# Design review: a minibinder for a LeuA allosteric domain-containing protein

The starting design is a 69-residue minibinder that lays a strand and a helix against its target, a 2-isopropylmalate synthase LeuA allosteric (dimerisation) domain-containing protein from unclassified Armatimonadota. All structures and binding effects described here are computed predictions, not laboratory measurements.

Target sequence: MAVERHFNASDIEAILCRLKGIIAVSVVADGSGDLTEIHVLASADRSPKQVVRDVESALMARLGYAIDHKKISVAQVEDGSVQYDHSRLKFSDVSISLNGSRTEATVRLAKDGAVYSGSASGTGSVSGQMKLIATATLRAIEDSGLASASMMLEDATEVIVSGRRVAVVVVNLVTDRGEDTLVGSAVIKQDVWKGVVNATLDAVNRRICALLD

Starting binder sequence: GEVETDDADYVEAEYDPRRRTLYVRALFDTDPPRIVFIRVVAPSREQAIRLAEFALRVSGREVRRRARR

Predicted structure:
Amino acid sequence: MAVERHFNASDIEAILCRLKGIIAVSVVADGSGDLTEIHVLASADRSPKQVVRDVESALMARLGYAIDHKKISVAQVEDGSVQYDHSRLKFSDVSISLNGSRTEATVRLAKDGAVYSGSASGTGSVSGQMKLIATATLRAIEDSGLASASMMLEDATEVIVSGRRVAVVVVNLVTDRGEDTLVGSAVIKQDVWKGVVNATLDAVNRRICALLD
Amino acid sequence: GEVETDDADYVEAEYDPRRRTLYVRALFDTDPPRIVFIRVVAPSREQAIRLAEFALRVSGREVRRRARR
């Protein structure tokens, strides 16, 4: 059943842009305000069918709106400098070194045989180490050139969800168009530091839609 | 071709009606130059073309932003 409420196209675009793997969304409505087309630009990591299902589910869950899948079209973008064997940045190494009262975190990320690194220093409390590791990860991402905007750590913390330890990282992204907040998470198995790096990478991977707008 | 845009310096597009897929290759003559591949799945050829044009606009904005910095 379609909800008879009139939804603003930009509100729908904002909802859909938060979905994993979506770069940009354009919603088309007719003169009466009924949605006629939903154009989705997505990364090549997901099949078009998965994207359609995610869009349908999001509109139903968030707005109670049942969309006809025939109104959804999906484009996938591959970078033309593309080698299909190019992967996103992957965790390589994380270390903490102590030098007097100062703690330094170093993170190394790998892509296509190259290694990128970042570091951060500060005072060495346990909660502080998580923040240093997250900041060092952002510096390594900046070193790689994959992110073209200024990124600042807002917070890195651990929460318990359903009995599982989860690292949560919040990143502020500053662009020419304003400021945006990115959130990433990763389950902590045995290595808290690796969990924080993975949560930080997760946050950055969700930002592509925000950068293109 | 079928896709007309000012957002790329060269565009080549090919439609496969059996897969309902439009394949797009675009060159952006930036420094360095970038080639972007776009695969569009849509219920109709006309929707695929409209989405390709949207995708090229979005991609062109990103490519040019990166080239400035």

The binder's third strand extends a target sheet, with binder F37, R39 and V41 making backbone hydrogen bonds to target E78, Q76 and V74, respectively. The binder helix covers the sheet's face with L51, F54, A55 and V58, while its Q47 and R50 meet target E37. Each design below makes one replacement in the incumbent, meaning the best design so far, and is compared with it.

## The paired strand and the helix beside it

The first replacement is R to L at position 39, where the binder's arginine hydrogen-bonds to target Q76 in addition to pairing with its backbone. Predicted affinity is about the same, and the starting design stays. Leucine keeps only the backbone bond, which suggests that the extra bond adds little.

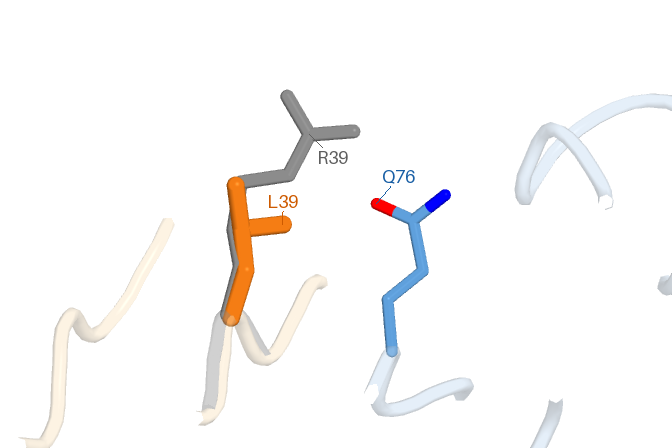
R to L at position 39 beside target Q76, with the old side chain gray, the new one orange and the target blue. Here and below, any dashes link polar atoms that lie close in one sampled model; only those that persist from model to model count as bonds in the text.

On the same strand, F to Y at position 37 alters the residue whose backbone pairs with target E78. The design comes out level in the prediction and is not kept. Tyrosine preserves the pairing, and its hydroxyl appears to bring nothing useful.

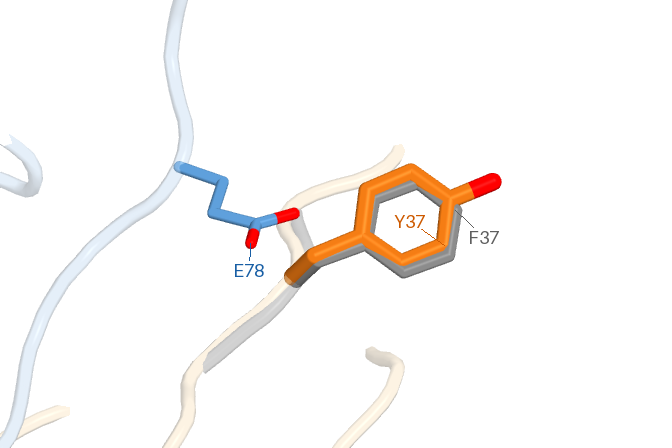
F to Y at position 37, with target E78.

In the binder helix, R to I at position 61 replaces an arginine with no lasting target contact. The modelled interface is no better or worse, so arginine remains. Isoleucine finds no partner either, which probably explains the indifference.

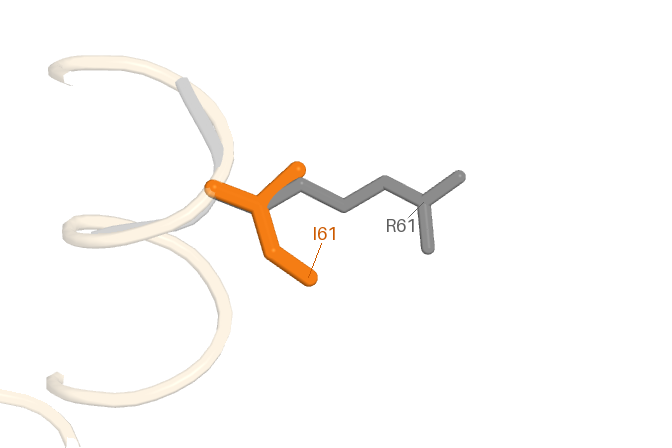
R to I at position 61, with no target residue close enough to draw.

Q to E at position 47 puts a charge near the start of the helix, where glutamine rests against target E37. This design is less likely to bind, by the model, and is dropped. It cannot be placed reliably on the target, so its contacts are unknown, but repulsion between the new carboxylate and target E37 is a plausible cause.

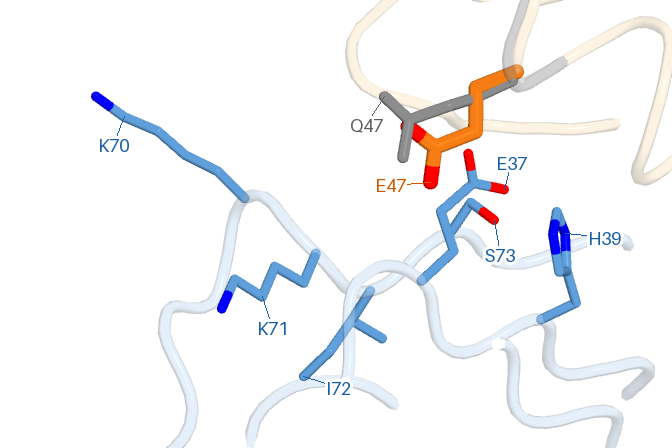
Q to E at position 47, with target E37, H39 and K70 to S73.

Back on the strand, F to M at position 37 exchanges the ring opposite target E78 for a flexible chain. The prediction is essentially unchanged, and the incumbent stands. The binder shifts but keeps its backbone bond to E78, so that pairing does not seem to require an aromatic side chain.

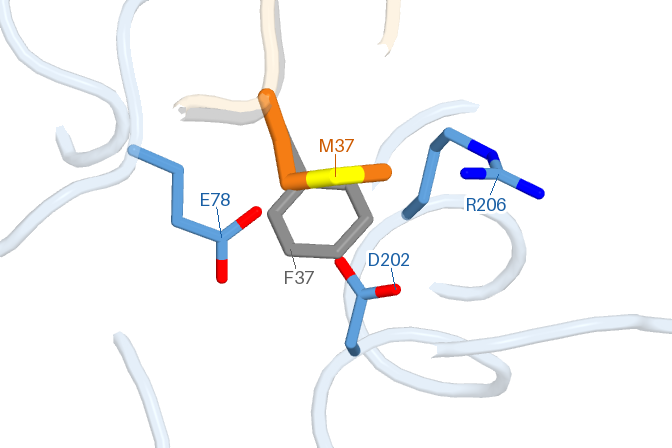
F to M at position 37, with target E78, D202 and R206.

## The helix face and its charged end

R to K at position 65 retains the positive charge at a binder site without a steady partner on the target. Predicted affinity holds level, and the replacement is set aside. Although the binder repositions, lysine also stays unengaged, consistent with a site that contributes little in this design.

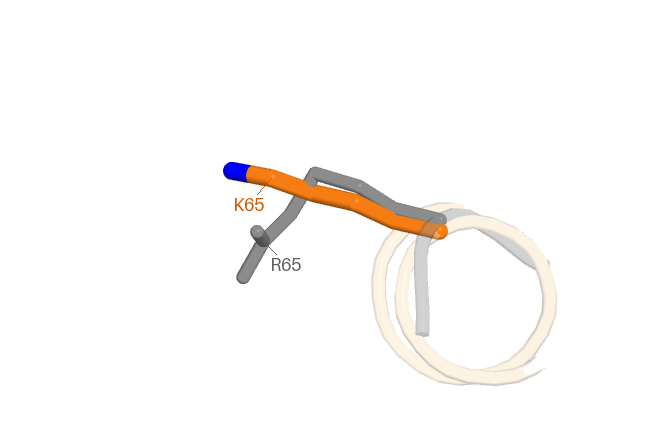
R to K at position 65, with no target residue in drawing range.

A turn further along, R to E at position 68 reverses the charge of another residue lacking a stable contact. The design comes out neither ahead nor behind in the prediction and is not adopted. Glutamate makes no steady contact, and a new one between binder R25 and target R206 brings no evident benefit.

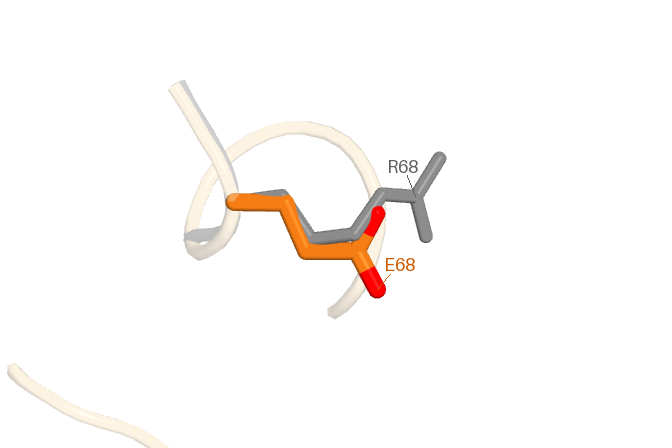
R to E at position 68, with no target residue near enough to show.

F to V at position 54 shrinks the helix residue that covers target A24, V25 and S26. By the model, binding is about as likely as before, and phenylalanine stays. The binder moves, bringing its V54 against target L211, its E62 against target Y84 and its R66 against target V82. These contacts may offset the missing ring, so the tie does not show that valine does the same job.

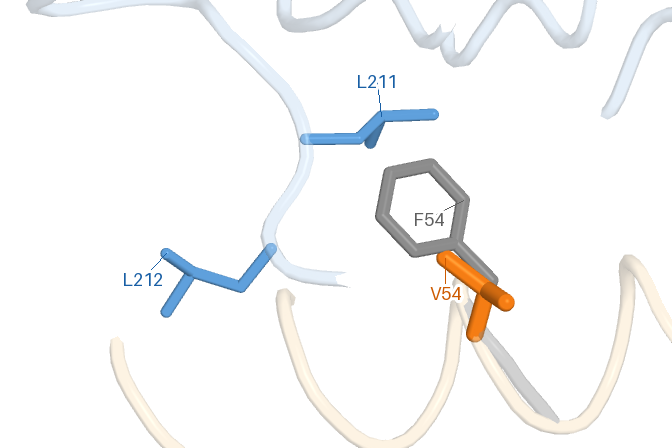
F to V at position 54, with target L211 and L212.

With R to K at position 66, the residue replaced only grazes target D79. The modelled interface rates much the same, leaving the incumbent in place. The binder shifts and lysine holds no steady contact, suggesting that the marginal touch is worth little.

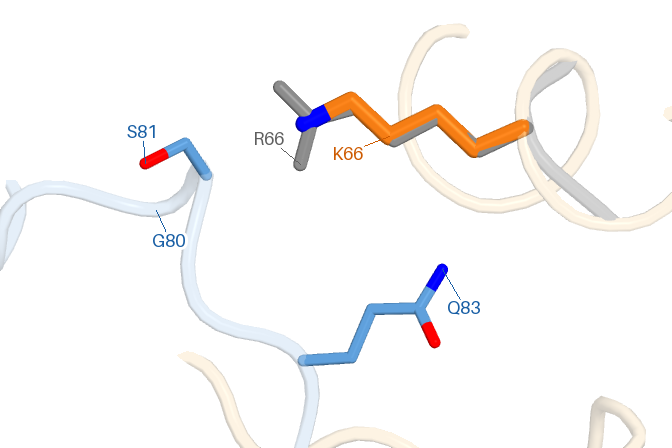
R to K at position 66, with target G80, S81 and Q83.

## The binder strands and the target loop

V to I at position 40 enlarges a residue of the paired strand that sits against target A75. The modelled interface improves, and this design becomes the incumbent. Isoleucine still meets A75, but the binder settles differently: its R39 forms a salt bridge with target E78, its S59 hydrogen-bonds to target Y84, and its A55 leaves target L41. Isoleucine keeps the branching that suits a strand, and its extra carbon may favor a seating that better engages the target loop from E78 onward.

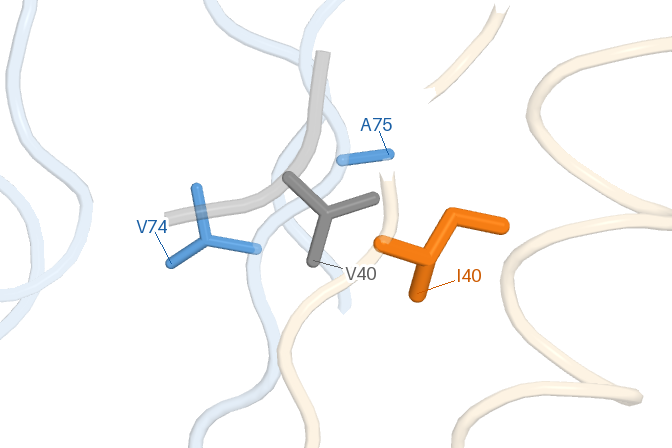
V to I at position 40, with target V74 and A75.

On the binder's first strand, Y to E at position 10 replaces a tyrosine that has no persistent contact with the target. Predicted affinity is higher, and E10 is carried forward alongside I40. Glutamate makes no steady contact either, so the contacts do not explain the gain.

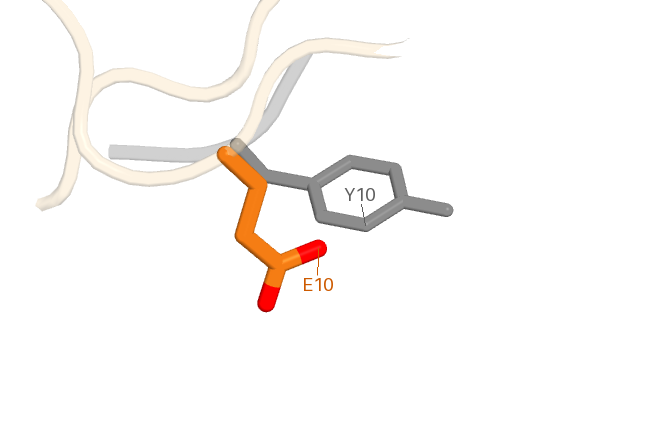
Y to E at position 10, with no target residue close enough to appear.

F to W at position 37 places a larger ring on the residue paired with target E78. The design comes out behind in the prediction and is discarded. The backbone bond survives, but the binder shifts, losing the bond from its I35 backbone to target S81 and the packing of its E62 and V63 against target Y84 and V82. Since tyrosine and methionine are tolerated in the starting design, the bulk of tryptophan is the likely difficulty.

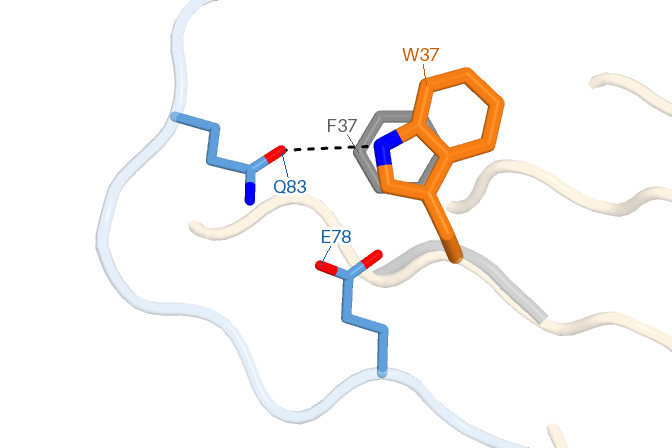
F to W at position 37, with target E78 and Q83.

R to D at position 66 replaces an arginine that, in this incumbent, hydrogen-bonds to the backbone of target Q83. The modelled interface deteriorates, so arginine is retained. Aspartate has no steady partner, and the shifted binder loses the links from its R39 to target E78 and its S59 to target Y84. A short acid cannot donate arginine's hydrogen bond and may suit this acidic loop poorly, whereas the lysine tolerated earlier keeps both reach and positive charge.

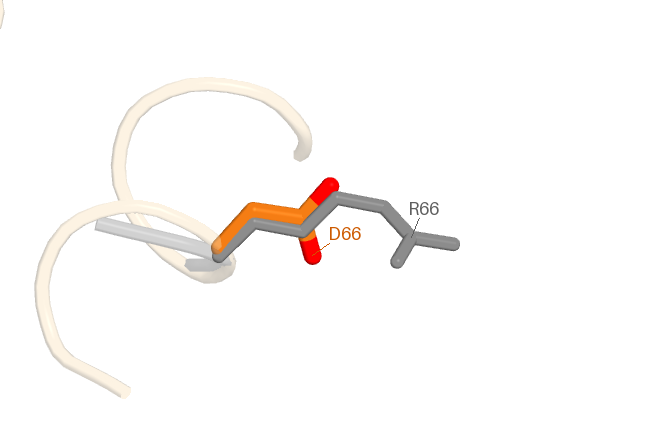
R to D at position 66, with no target residue within drawing distance.

## The helix over the target sheet

F to G at position 54 removes the side chain lying across target A24, V25 and S26. Predicted affinity is much lower, and the design is rejected. No dependable placement emerges for the binder. Valine at this site still offers hydrophobic surface for another arrangement, while glycine offers almost none and may also loosen the helix.

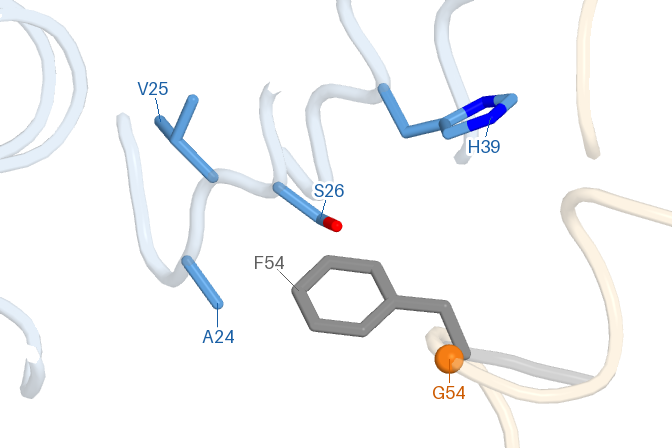
F to G at position 54, with target A24, V25, S26 and H39.

Q to Y at position 47 substitutes an aromatic ring for the amide next to target E37. The design falls far behind in the prediction, and glutamine stays. The binding arrangement is too uncertain to give contacts, though tyrosine may simply be too large for this polar corner.

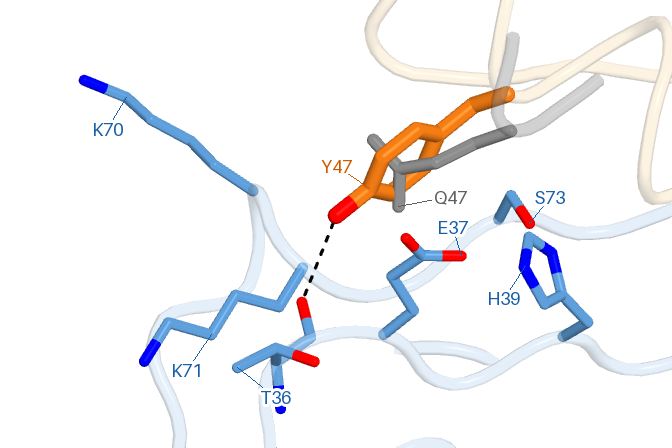
Q to Y at position 47, with target E37, H39, K70, K71 and S73.

Q to E at position 47 is now made in the binder carrying I40 and E10, where glutamine still lies against target E37. By the model, this design is far less likely to bind, and it is not kept. Again there is no trustworthy placement. Because glutamate is nearly the size of glutamine, the likely cause is its charge or the loss of the amide's hydrogen-bond donor.

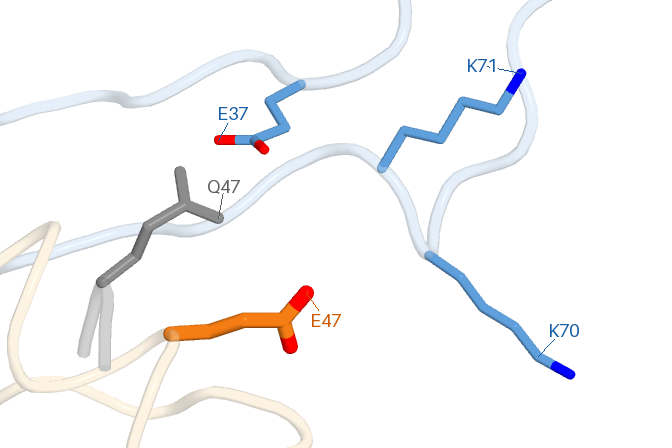
Q to E at position 47, with target E37, K70 and K71.

L to G at position 51 removes a helix side chain that presses on target H39, S73, V74 and A75. The modelled interface improves greatly, making this design the incumbent. Glycine only brushes H39, S73 and A75, but binder F54 now reaches target H39 and binder I38 meets target V77. In exchange, binder I35 loses its bond to target S81, and binder R39 gives up its extra bond to target Q76 and its packing against E78. Leucine may act as a spacer whose removal lets neighboring residues fit better, outweighing glycine's usual cost in a helix.

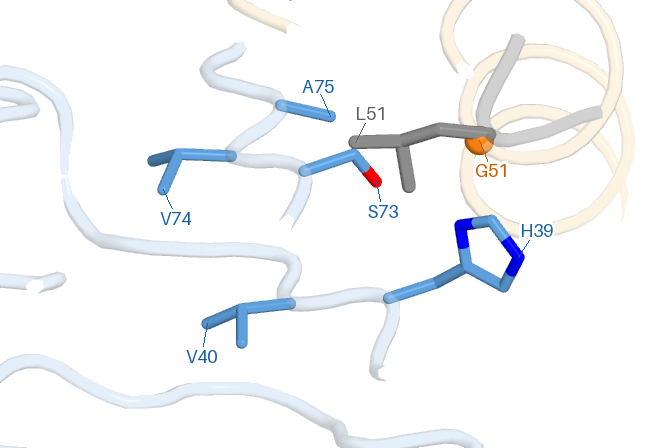
L to G at position 51, with target H39, V40, S73, V74 and A75.

S to V at position 59 trades the serine that hydrogen-bonds to target Y84 for a hydrophobic residue. Predicted affinity hardly moves, and serine is kept. Valine lightly touches target L41, V77, V82 and Y84, while binder I38 loses target V77 and binder E62 and V63 lose target V82. The added hydrophobic surface may roughly balance those losses.

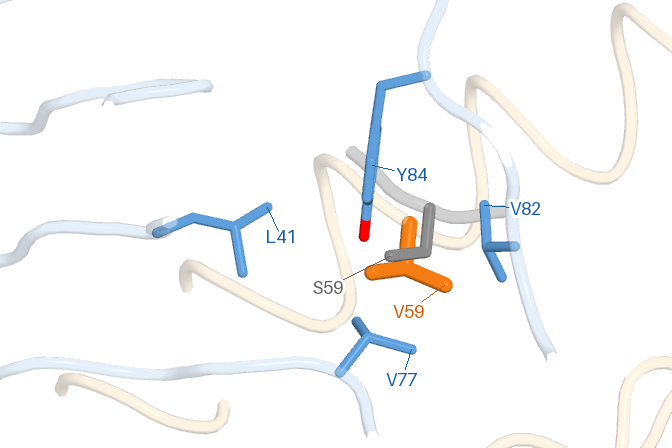
S to V at position 59, with target L41, V77, V82 and Y84.

## The whole interface

The best design combines V to I at position 40, Y to E at position 10 and L to G at position 51. It comes out far ahead of the start in the prediction, and its interface is modelled with confidence.

Final binder sequence: GEVETDDADEVEAEYDPRRRTLYVRALFDTDPPRIVFIRIVAPSREQAIRGAEFALRVSGREVRRRARR

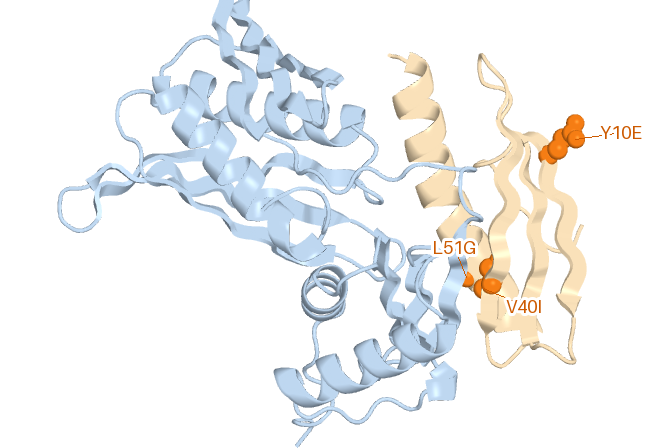
The final complex, with the target pale blue, the binder pale orange and the side chains that differ from the start as orange spheres.

The predictions favor a binder strand that pairs through positions 37, 39 and 41 with target E78, Q76 and V74. Because these are backbone bonds, the side chains have some freedom: the starting design accepts leucine at 39 and tyrosine or methionine at 37. Branched hydrophobic residues at binder positions 36, 38 and 40 cover target V82, V77 and A75, with isoleucine preferred to valine at 40.

On the helix, the model favors glutamine at 47, which in the final design hydrogen-bonds to the backbone of target K70, near the salt bridge from binder R50 to target E37. It prefers glycine to leucine at 51, alongside a hydrophobic residue at 54, where phenylalanine spans target A24 to S26 and H39. Other small residues at 51 are untested. Further along, binder S59, E62, V63 and R66 hold the target loop from V82 to Y84, and a long, positive side chain appears to suit 66. Away from the interface, glutamate is favored at 10 for reasons that remain unclear.

The replacements to avoid, according to the predictions, are glutamate or tyrosine at 47, glycine at 54, tryptophan at 37 and aspartate at 66.